# Fitting a Minibinder to an SCP2 Sterol-Binding Domain

A protein surface that mixes oily side chains with polar groups poses two demands at once. A binder must cover the oily parts closely, yet compensate any polar group that it cuts off from water. Here a 92-residue minibinder faced such a site on an SCP2 sterol-binding domain-containing protein from Lichenicola.

Target sequence: MSETQEIIEAIKEKSQLLSTLGHRVRIDLKDAGSILIDATEPDVAVTEADEDTEAETIITLSSENMQKLLSGKLNAMWAYTLGQLKIEGSQGVALKLSSLLKD

Starting binder sequence: MTERELREIIRELVKAIFDEFEDELEELGLSEDERERYERRLEDLMLNVVLEHDPETEEEAFEVLEEDFDEEFVDVVRDFWRARKRRRRRRQ

Predicted complex (target, then binder):
């Protein structure tokens, strides 16, 4: 299983929480693939994507930092502040997503 | 409230945040220039998040900061806001 697919499966485990996001977000893993989280409908879709997949908000970070976010070892606000995470679009949507992902 | 007024408040809050986490930040070995750049980045992030909610009052802006930001920062935000409210009350 690719690292991108491992991250997709980890995100899917939080699908109930993600239903409150209400937005379409793409995550670009610098060293791996892209992921689309589409929470615009009740059934949240988490799928493999590419850099041409349209999304209102795009979060860019390494797969290592993404795993740290998922495990609570990295704070999204600090990651953004220190340049480990890039946000295009809505910063509020990105922070809400990161909060929903960190159990 | 104006964007300028909000930015000034957030700038002060960001300095308080960086002071609170000074030990952790020292482990990164930041130069003064790097620290100033990171303060500006956090300031821009917090300002943009608050402005997305279009608050009419400082109280509303503070509520956004408490609700939308990580628990790690919330105690600093609350302490900052309580201190600010005390200073404003004494001046009035």
């Amino acid at each position: 299983m690719s690292e991108t697919q491992e991250i997709i499966e980890a995100i899917k485990e939080k699908s109930q929480l993600l239903s409150t996001l209400g937005h379409r977000v793409r995550i670009d893993l610098k060293d791996a693939g892209s992921i689309l989280i589409d929470a615009t409908e009740p059934d949240v879709a988490v799928t493999e994507a590419d850099e041409d997949t349209e999304a209102e908000t795009i979060i860019t970070l390494s797969s290592e930092n993404m795993q740290k976010l998922l495990s609570g070892k990295l704070n999204a606000m600090w990651a953004y502040t220190l340049g480990q995470l890039k946000i295009e679009g809505s910063q509020g949507v990105a922070l809400k997503l990161s909060s929903l992902l960190k159990d | 409230m104006t964007e300028r007024e909000l930015r000034e408040i957030i700038r002060e809050l960001v300095k308080a945040i960086f002071d609170e986490f000074e030990d952790e930040l020292e482990e990164l070995g930041l130069s003064e220039d790097e620290r100033e750049r990171y303060e500006r980045r956090l300031e821009d992030l917090m300002l943009n998040v608050v402005l997305e909610h279009d608050p009419e009052t400082e109280e509303e802006a503070f509520e956004v900061l408490e609700e939308d930001f990580d628990e790690e920062f919330v105690d600093v935000v609350r302490d900052f806001w309580r201190a600010r409210k005390r200073r404003r009350r004494r001046r009035q």

All structures and effects were computed, and none was measured by experiment. Each candidate was made from, and compared with, the best design so far, called the parent.

## Y38A

Y38A was predicted to make the binder much stickier toward the target, and it was carried forward. In binder helix 2, the tyrosine had lain against target T81 and L82. Alanine touched only T81, which binder F18 now reached as well. The ring may have kept the surfaces from settling together.

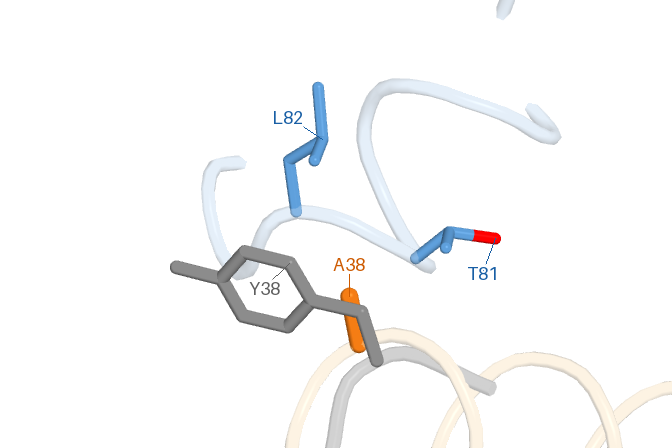
Y38A near target T81 and L82, with the old side chain gray, the new one orange and target residues blue. Throughout, dashed lines are the polar contacts of just the one model drawn; only those that persist from model to model count as bonds in the text.

## D70G

The predicted affinity conferred by D70G trailed that of the parent, which was retained. This loop aspartate had formed a hydrogen bond with target N75 and a salt bridge with target K102. Glycine held no steady contact, although binder E71 took over the salt bridge. Removing the side chain may also have loosened the loop.

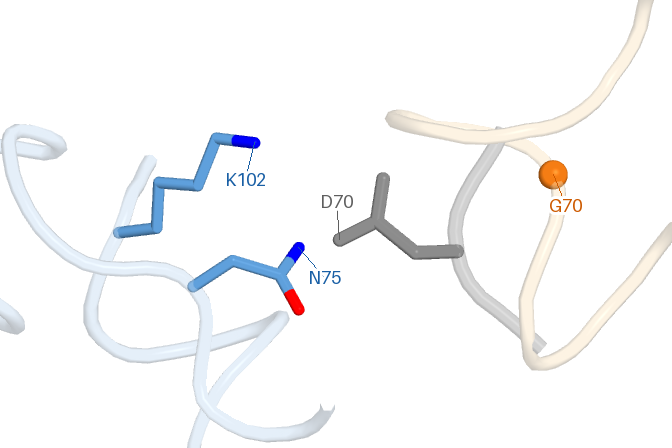
D70G near target N75 and K102.

## L42N

With L42N, binding was expected to decrease sharply, and the candidate was dropped. The helix 2 leucine had rested on target M77 and T81, whereas asparagine kept only T81. A polar amide was probably a poor companion for the oily methionine side chain.

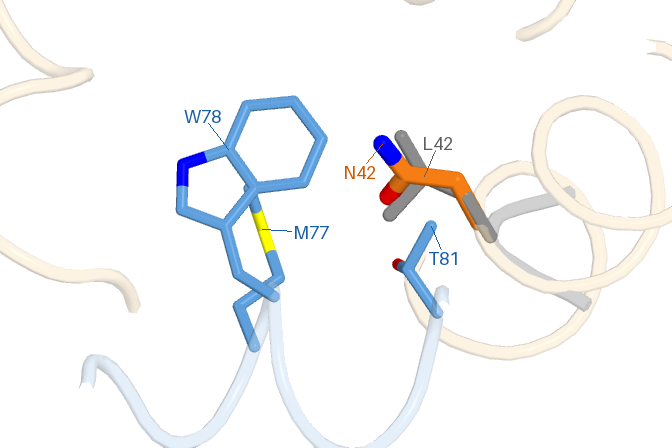
L42N near target M77, W78 and T81.

## I17A and L65F

I17A and L65F together rendered the modelled binder stickier, and this candidate became the parent. Shortening I17 in helix 1 removed its contact with target W78, while position 65 in helix 3 had no steady target contact before or after. Elsewhere, binder N48 gained a hydrogen bond to target Q91, and binder D68 settled against target L95. The helices may have shifted, but neither replacement could be credited alone.

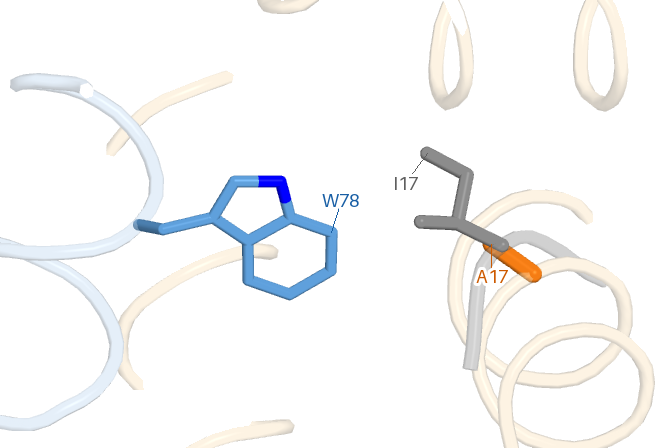
I17A near target W78.

## D44K and E52L

The computed affinity with D44K and E52L fell far below the parent's, so both were discarded. In helix 2, position 44 only grazed the target with either side chain. E52, however, had hydrogen-bonded to target S90 and the backbone of Q91 and G92. Leucine cannot make such side-chain bonds, and their loss was the likelier cause.

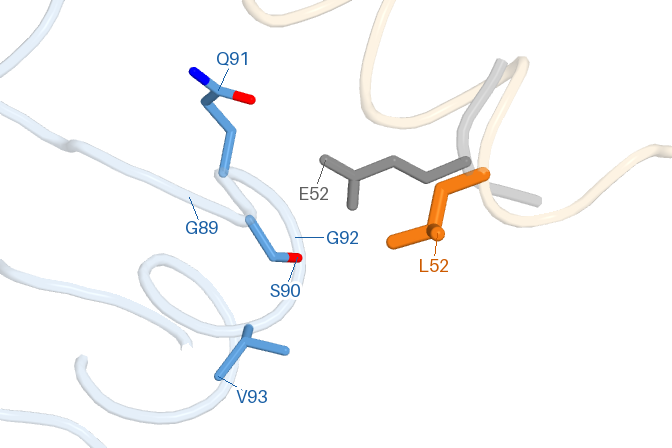
E52L near target S90, Q91 and G92.

## F18W and F69L

Once F18W and F69L were introduced, binding was expected to decrease, and the parent stood. Tryptophan at position 18 in helix 1 still met target W78. In the loop, F69 had spanned target M77 and L95, but leucine reached only M77. Reduced hydrophobic coverage may have mattered, though the two effects were not separated.

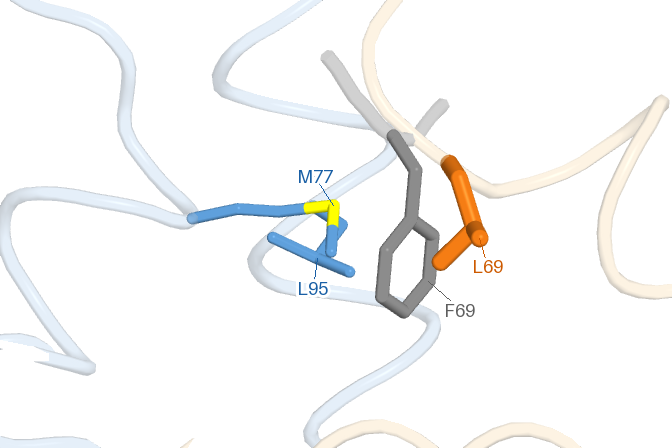
F69L near target M77 and L95.

## A38Y and D68Y

A38Y and D68Y left the binder less sticky in the prediction and were not kept. The restored tyrosine at position 38 again touched target T81 and L82. In helix 3, D68 had lain against target L95 and K96 and hydrogen-bonded to S99, whereas tyrosine met only G92. Either ring could have been responsible.

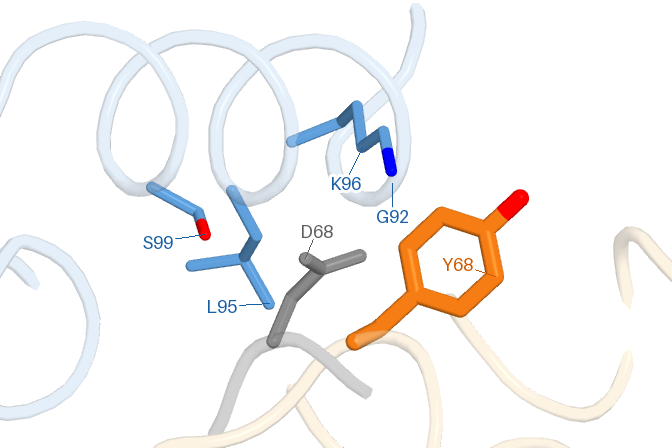
D68Y near target G92, L95, K96 and S99.

## D68H and D70G

The affinity predicted for D68H with D70G was far below the parent's, and the pair was set aside. Histidine touched target G92 and L95 but gave up K96 and S99. Glycine abandoned target N75, M77 and W78, including a hydrogen bond to W78. Two nearby binder positions thus lost contacts at once.

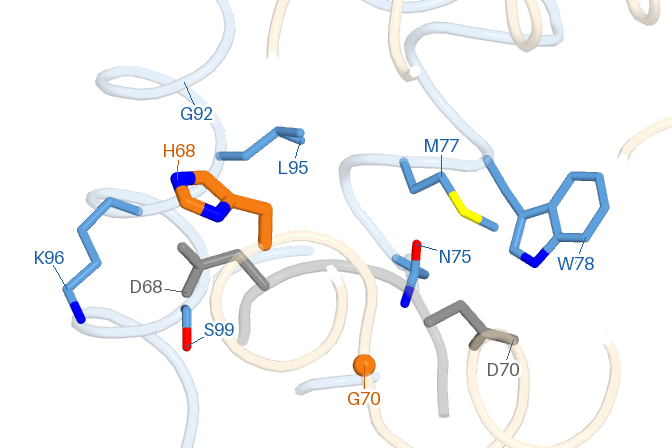
D68H and D70G near target N75, M77, W78, G92, L95, K96 and S99.

## D68L and E72Q

With D68L and E72Q, binding was expected to increase, and both passed into the new parent. Leucine kept the contacts with target L95 and K96 while giving up the hydrogen bond to S99, and binder E67 gained a salt bridge with K96. Position 72 in helix 4 had no steady target contact in either form. Leucine plausibly suited L95 and the hydrocarbon stem of K96, although E72Q may have contributed.

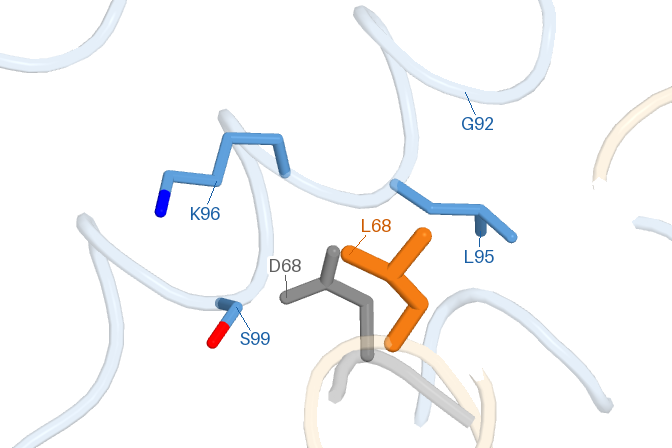
D68L near target G92, L95, K96 and S99.

## L68K

L68K was predicted to make the binder much less sticky and was not adopted. Lysine only brushed target L95 and lost K96, while binder R41 and N48 lost hydrogen bonds elsewhere. A positive charge was probably unwelcome beside a leucine and another lysine.

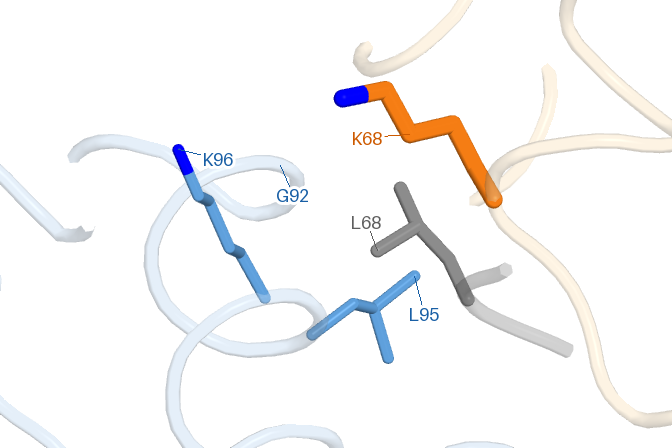
L68K near target G92, L95 and K96.

## L28Y

The modelled affinity conferred by L28Y trailed the parent's by a wide margin, so leucine stayed. Both side chains at this helix 1 position lay against target L82, and no other contact changed. The contacts did not explain the result.

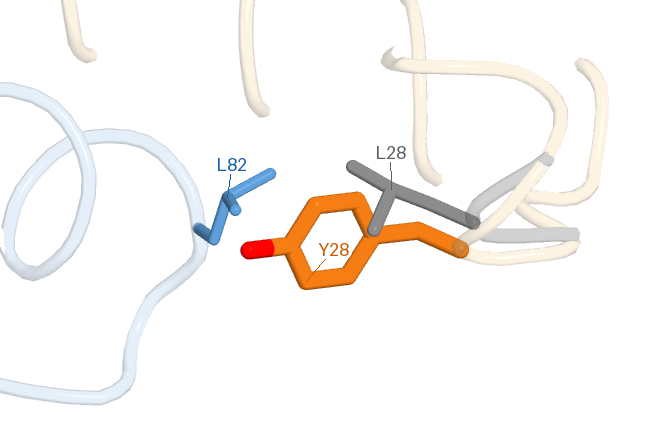
L28Y near target L82.

## R41A and D70H

Once R41A and D70H were made, binding was expected to fall steeply, and neither was kept. In helix 2, R41 had lain along target Y80 and T81 and hydrogen-bonded to the backbone of Y80 and L85. Alanine retained only the T81 contact. Histidine at position 70 exchanged target M77 for N75 while keeping W78, and binder E67 and L68 lost their hold on target K96. The damage could not be assigned to one replacement.

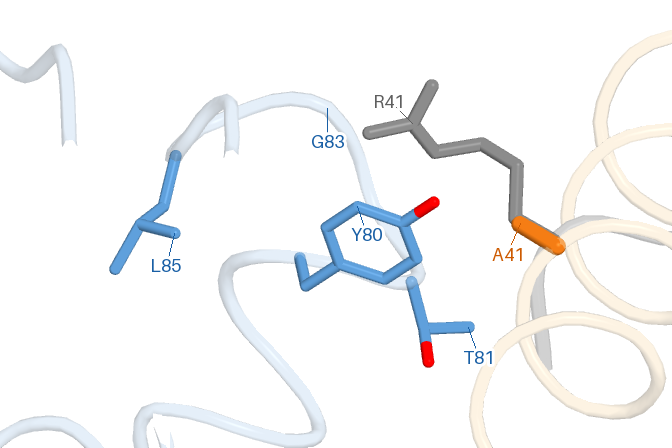
R41A near target Y80, T81, G83 and L85.

## R41W

R41W rendered the binder far less sticky in the calculation and was discarded. No reliable bound arrangement emerged, so its contacts could not be read. A rigid indole presumably could not reproduce arginine's reach and its several hydrogen-bond donors.

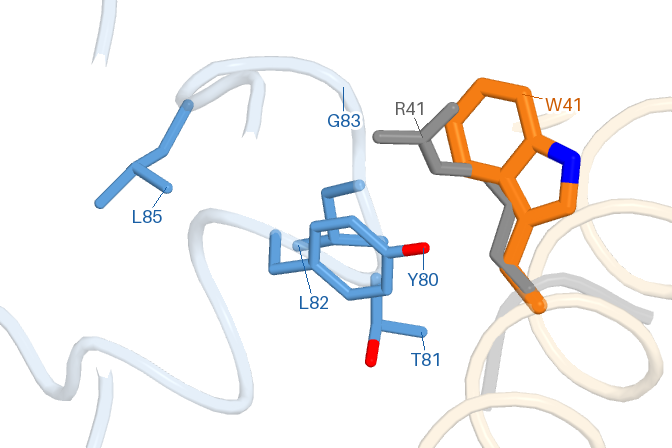
R41W near target Y80, T81, L82, G83 and L85.

## E52D and F73Y

The predicted affinity with E52D and F73Y was below that of the parent, which remained in place. Aspartate kept the charge but, one methylene shorter, lost steady contact with target S90, Q91 and G92. In helix 4, F73 had covered target M77 and W78, while tyrosine met N75 and W78. Both shorter reach and the lost methionine contact were plausible costs.

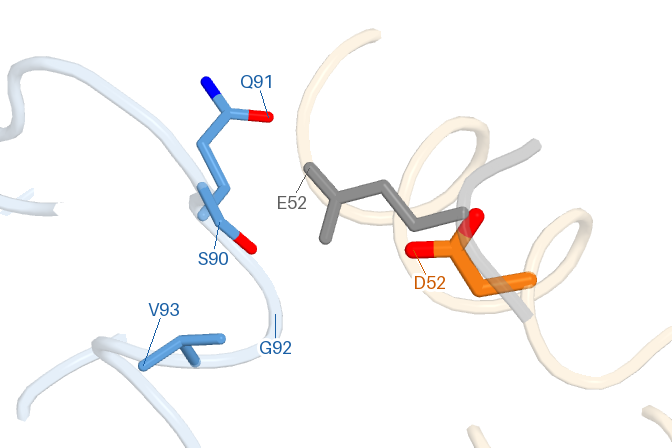
E52D near target S90, Q91, G92 and V93.

## A38Y and D70G

With A38Y and D70G, binding was expected to decrease greatly, and the parent was unchanged. Tyrosine again reached target L82, and binder R41 traded its backbone hydrogen bond with target L85 for one with T81. Glycine relinquished target M77 and W78. The result agreed with the earlier single replacements at both positions.

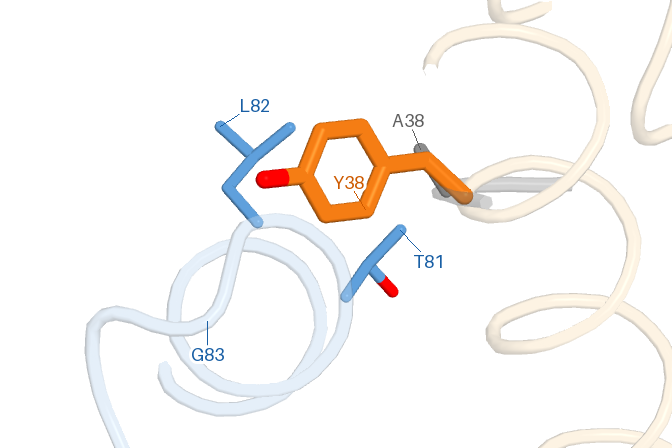
A38Y near target T81, L82 and G83.

## R41L

R41L made the modelled binder much less sticky and was rejected. Leucine scarcely touched target Y80 and T81 and offered no side-chain donor to the target backbone. Binder E52 also lost its bonds to the backbone of target Q91 and G92, suggesting that arginine helped to position the whole helix.

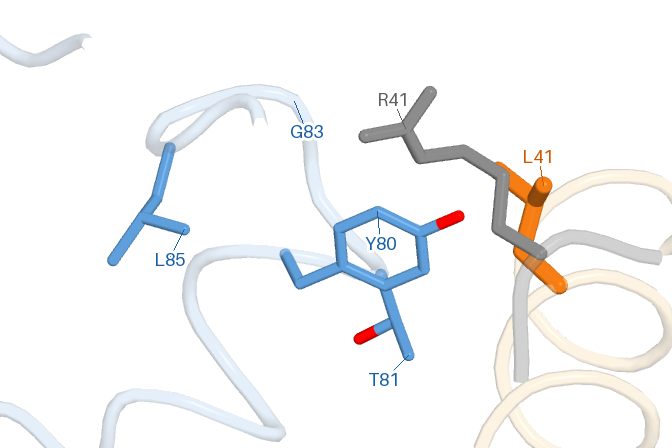
R41L near target Y80, T81, G83 and L85.

## L68A

The computed affinity conferred by L68A lay far below the parent's, and leucine was retained. The variant yielded no trustworthy bound structure. A methyl group was probably too small to cover target L95 and K96 as leucine had.

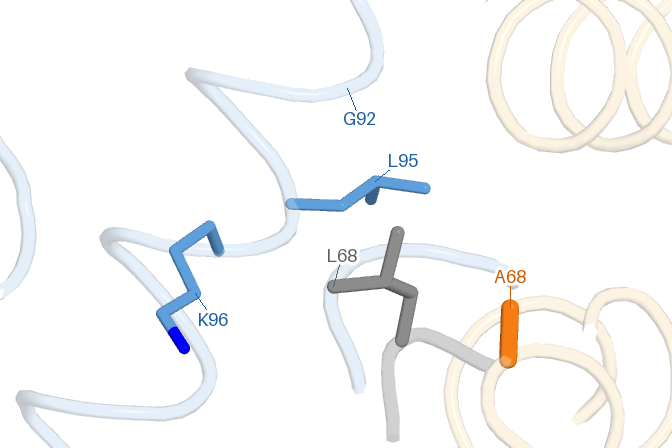
L68A near target G92, L95 and K96, with the variant laid onto the parent's pose.

## A38K and R90F

Once A38K and R90F were introduced, binding was expected to drop markedly, and the pair was abandoned. Lysine kept target T81, added L82 and hydrogen-bonded to the L82 backbone. Binder position 90, in helix 4, had no steady target contact in either form. As with tyrosine, extra contacts from position 38 brought no evident benefit, although R90F might have done harm indirectly.

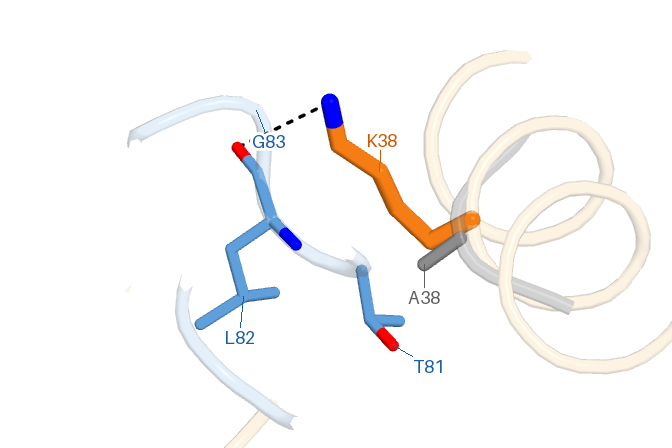
A38K near target T81, L82 and G83.

## D19E and D70G

D19E and D70G were predicted to leave the binder far less sticky and were not carried forward. Position 19 in helix 1 made no steady target contact as either acid. Glycine again lost target M77 and W78, and binder R41 and E52 each lost a hydrogen bond. D70G was the likelier cause, since it had also been unfavorable alone.

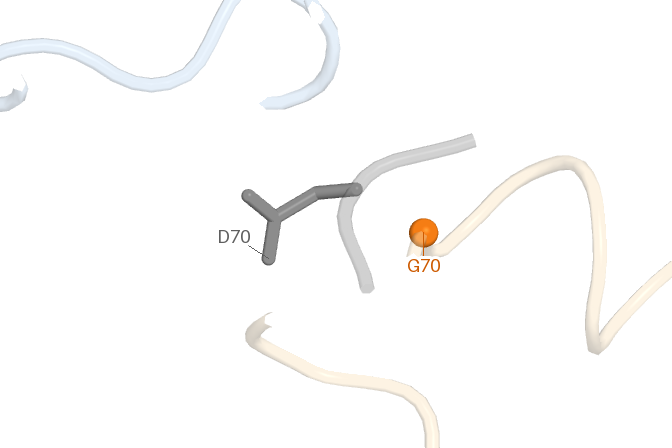
D70G with the old binder laid onto the new pose, where no target residue is close enough to be drawn.

## The resulting design

The best design carried I17A, Y38A, L65F, D68L and E72Q. It was predicted to bind far better than the starting binder, with a confidently modelled interface.

Final binder sequence: MTERELREIIRELVKAAFDEFEDELEELGLSEDERERAERRLEDLMLNVVLEHDPETEEEAFEVFEELFDEQFVDVVRDFWRARKRRRRRRQ

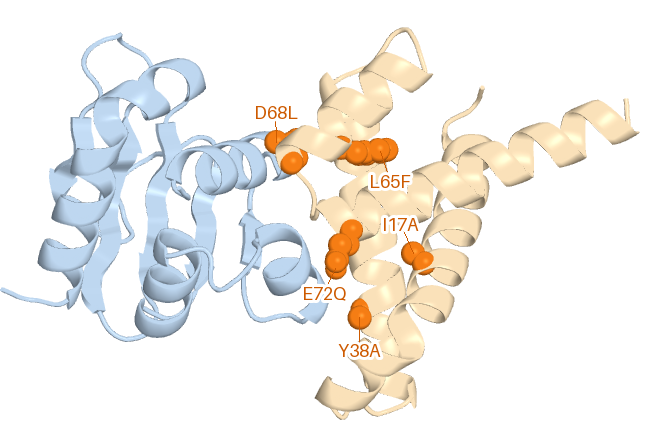
The final complex, with the target pale blue, the binder pale orange and side chains that differ from the start as orange spheres.

## What the predictions favored

The predictions favored hydrophobic cover over target M77, W78 and L95, supplied by binder F18, L42, L45, L68, F69 and F73. Single replacements supported leucine at position 42 over asparagine, at position 68 over lysine or alanine, and at position 28, beside target L82, over tyrosine. Opposite target T81, position 38 fared best as a small alanine.

Around this cover, the predictions favored polar side chains of sufficient reach. Binder R41 bonded to the backbone of target Y80 and L85, and binder E52 to target S90 and the backbone of Q91 and G92, though E52 was only varied alongside other replacements. Binder N48 and E67 paired with target Q91 and K96, and aspartate was preferred at binder position 70, against target M77 and W78.

The changes to avoid, on these predictions, were bulk at binder positions 28 and 38, polarity at 42, a positive or very small side chain at 68, glycine at 70, and any tested substitute for R41 or E52.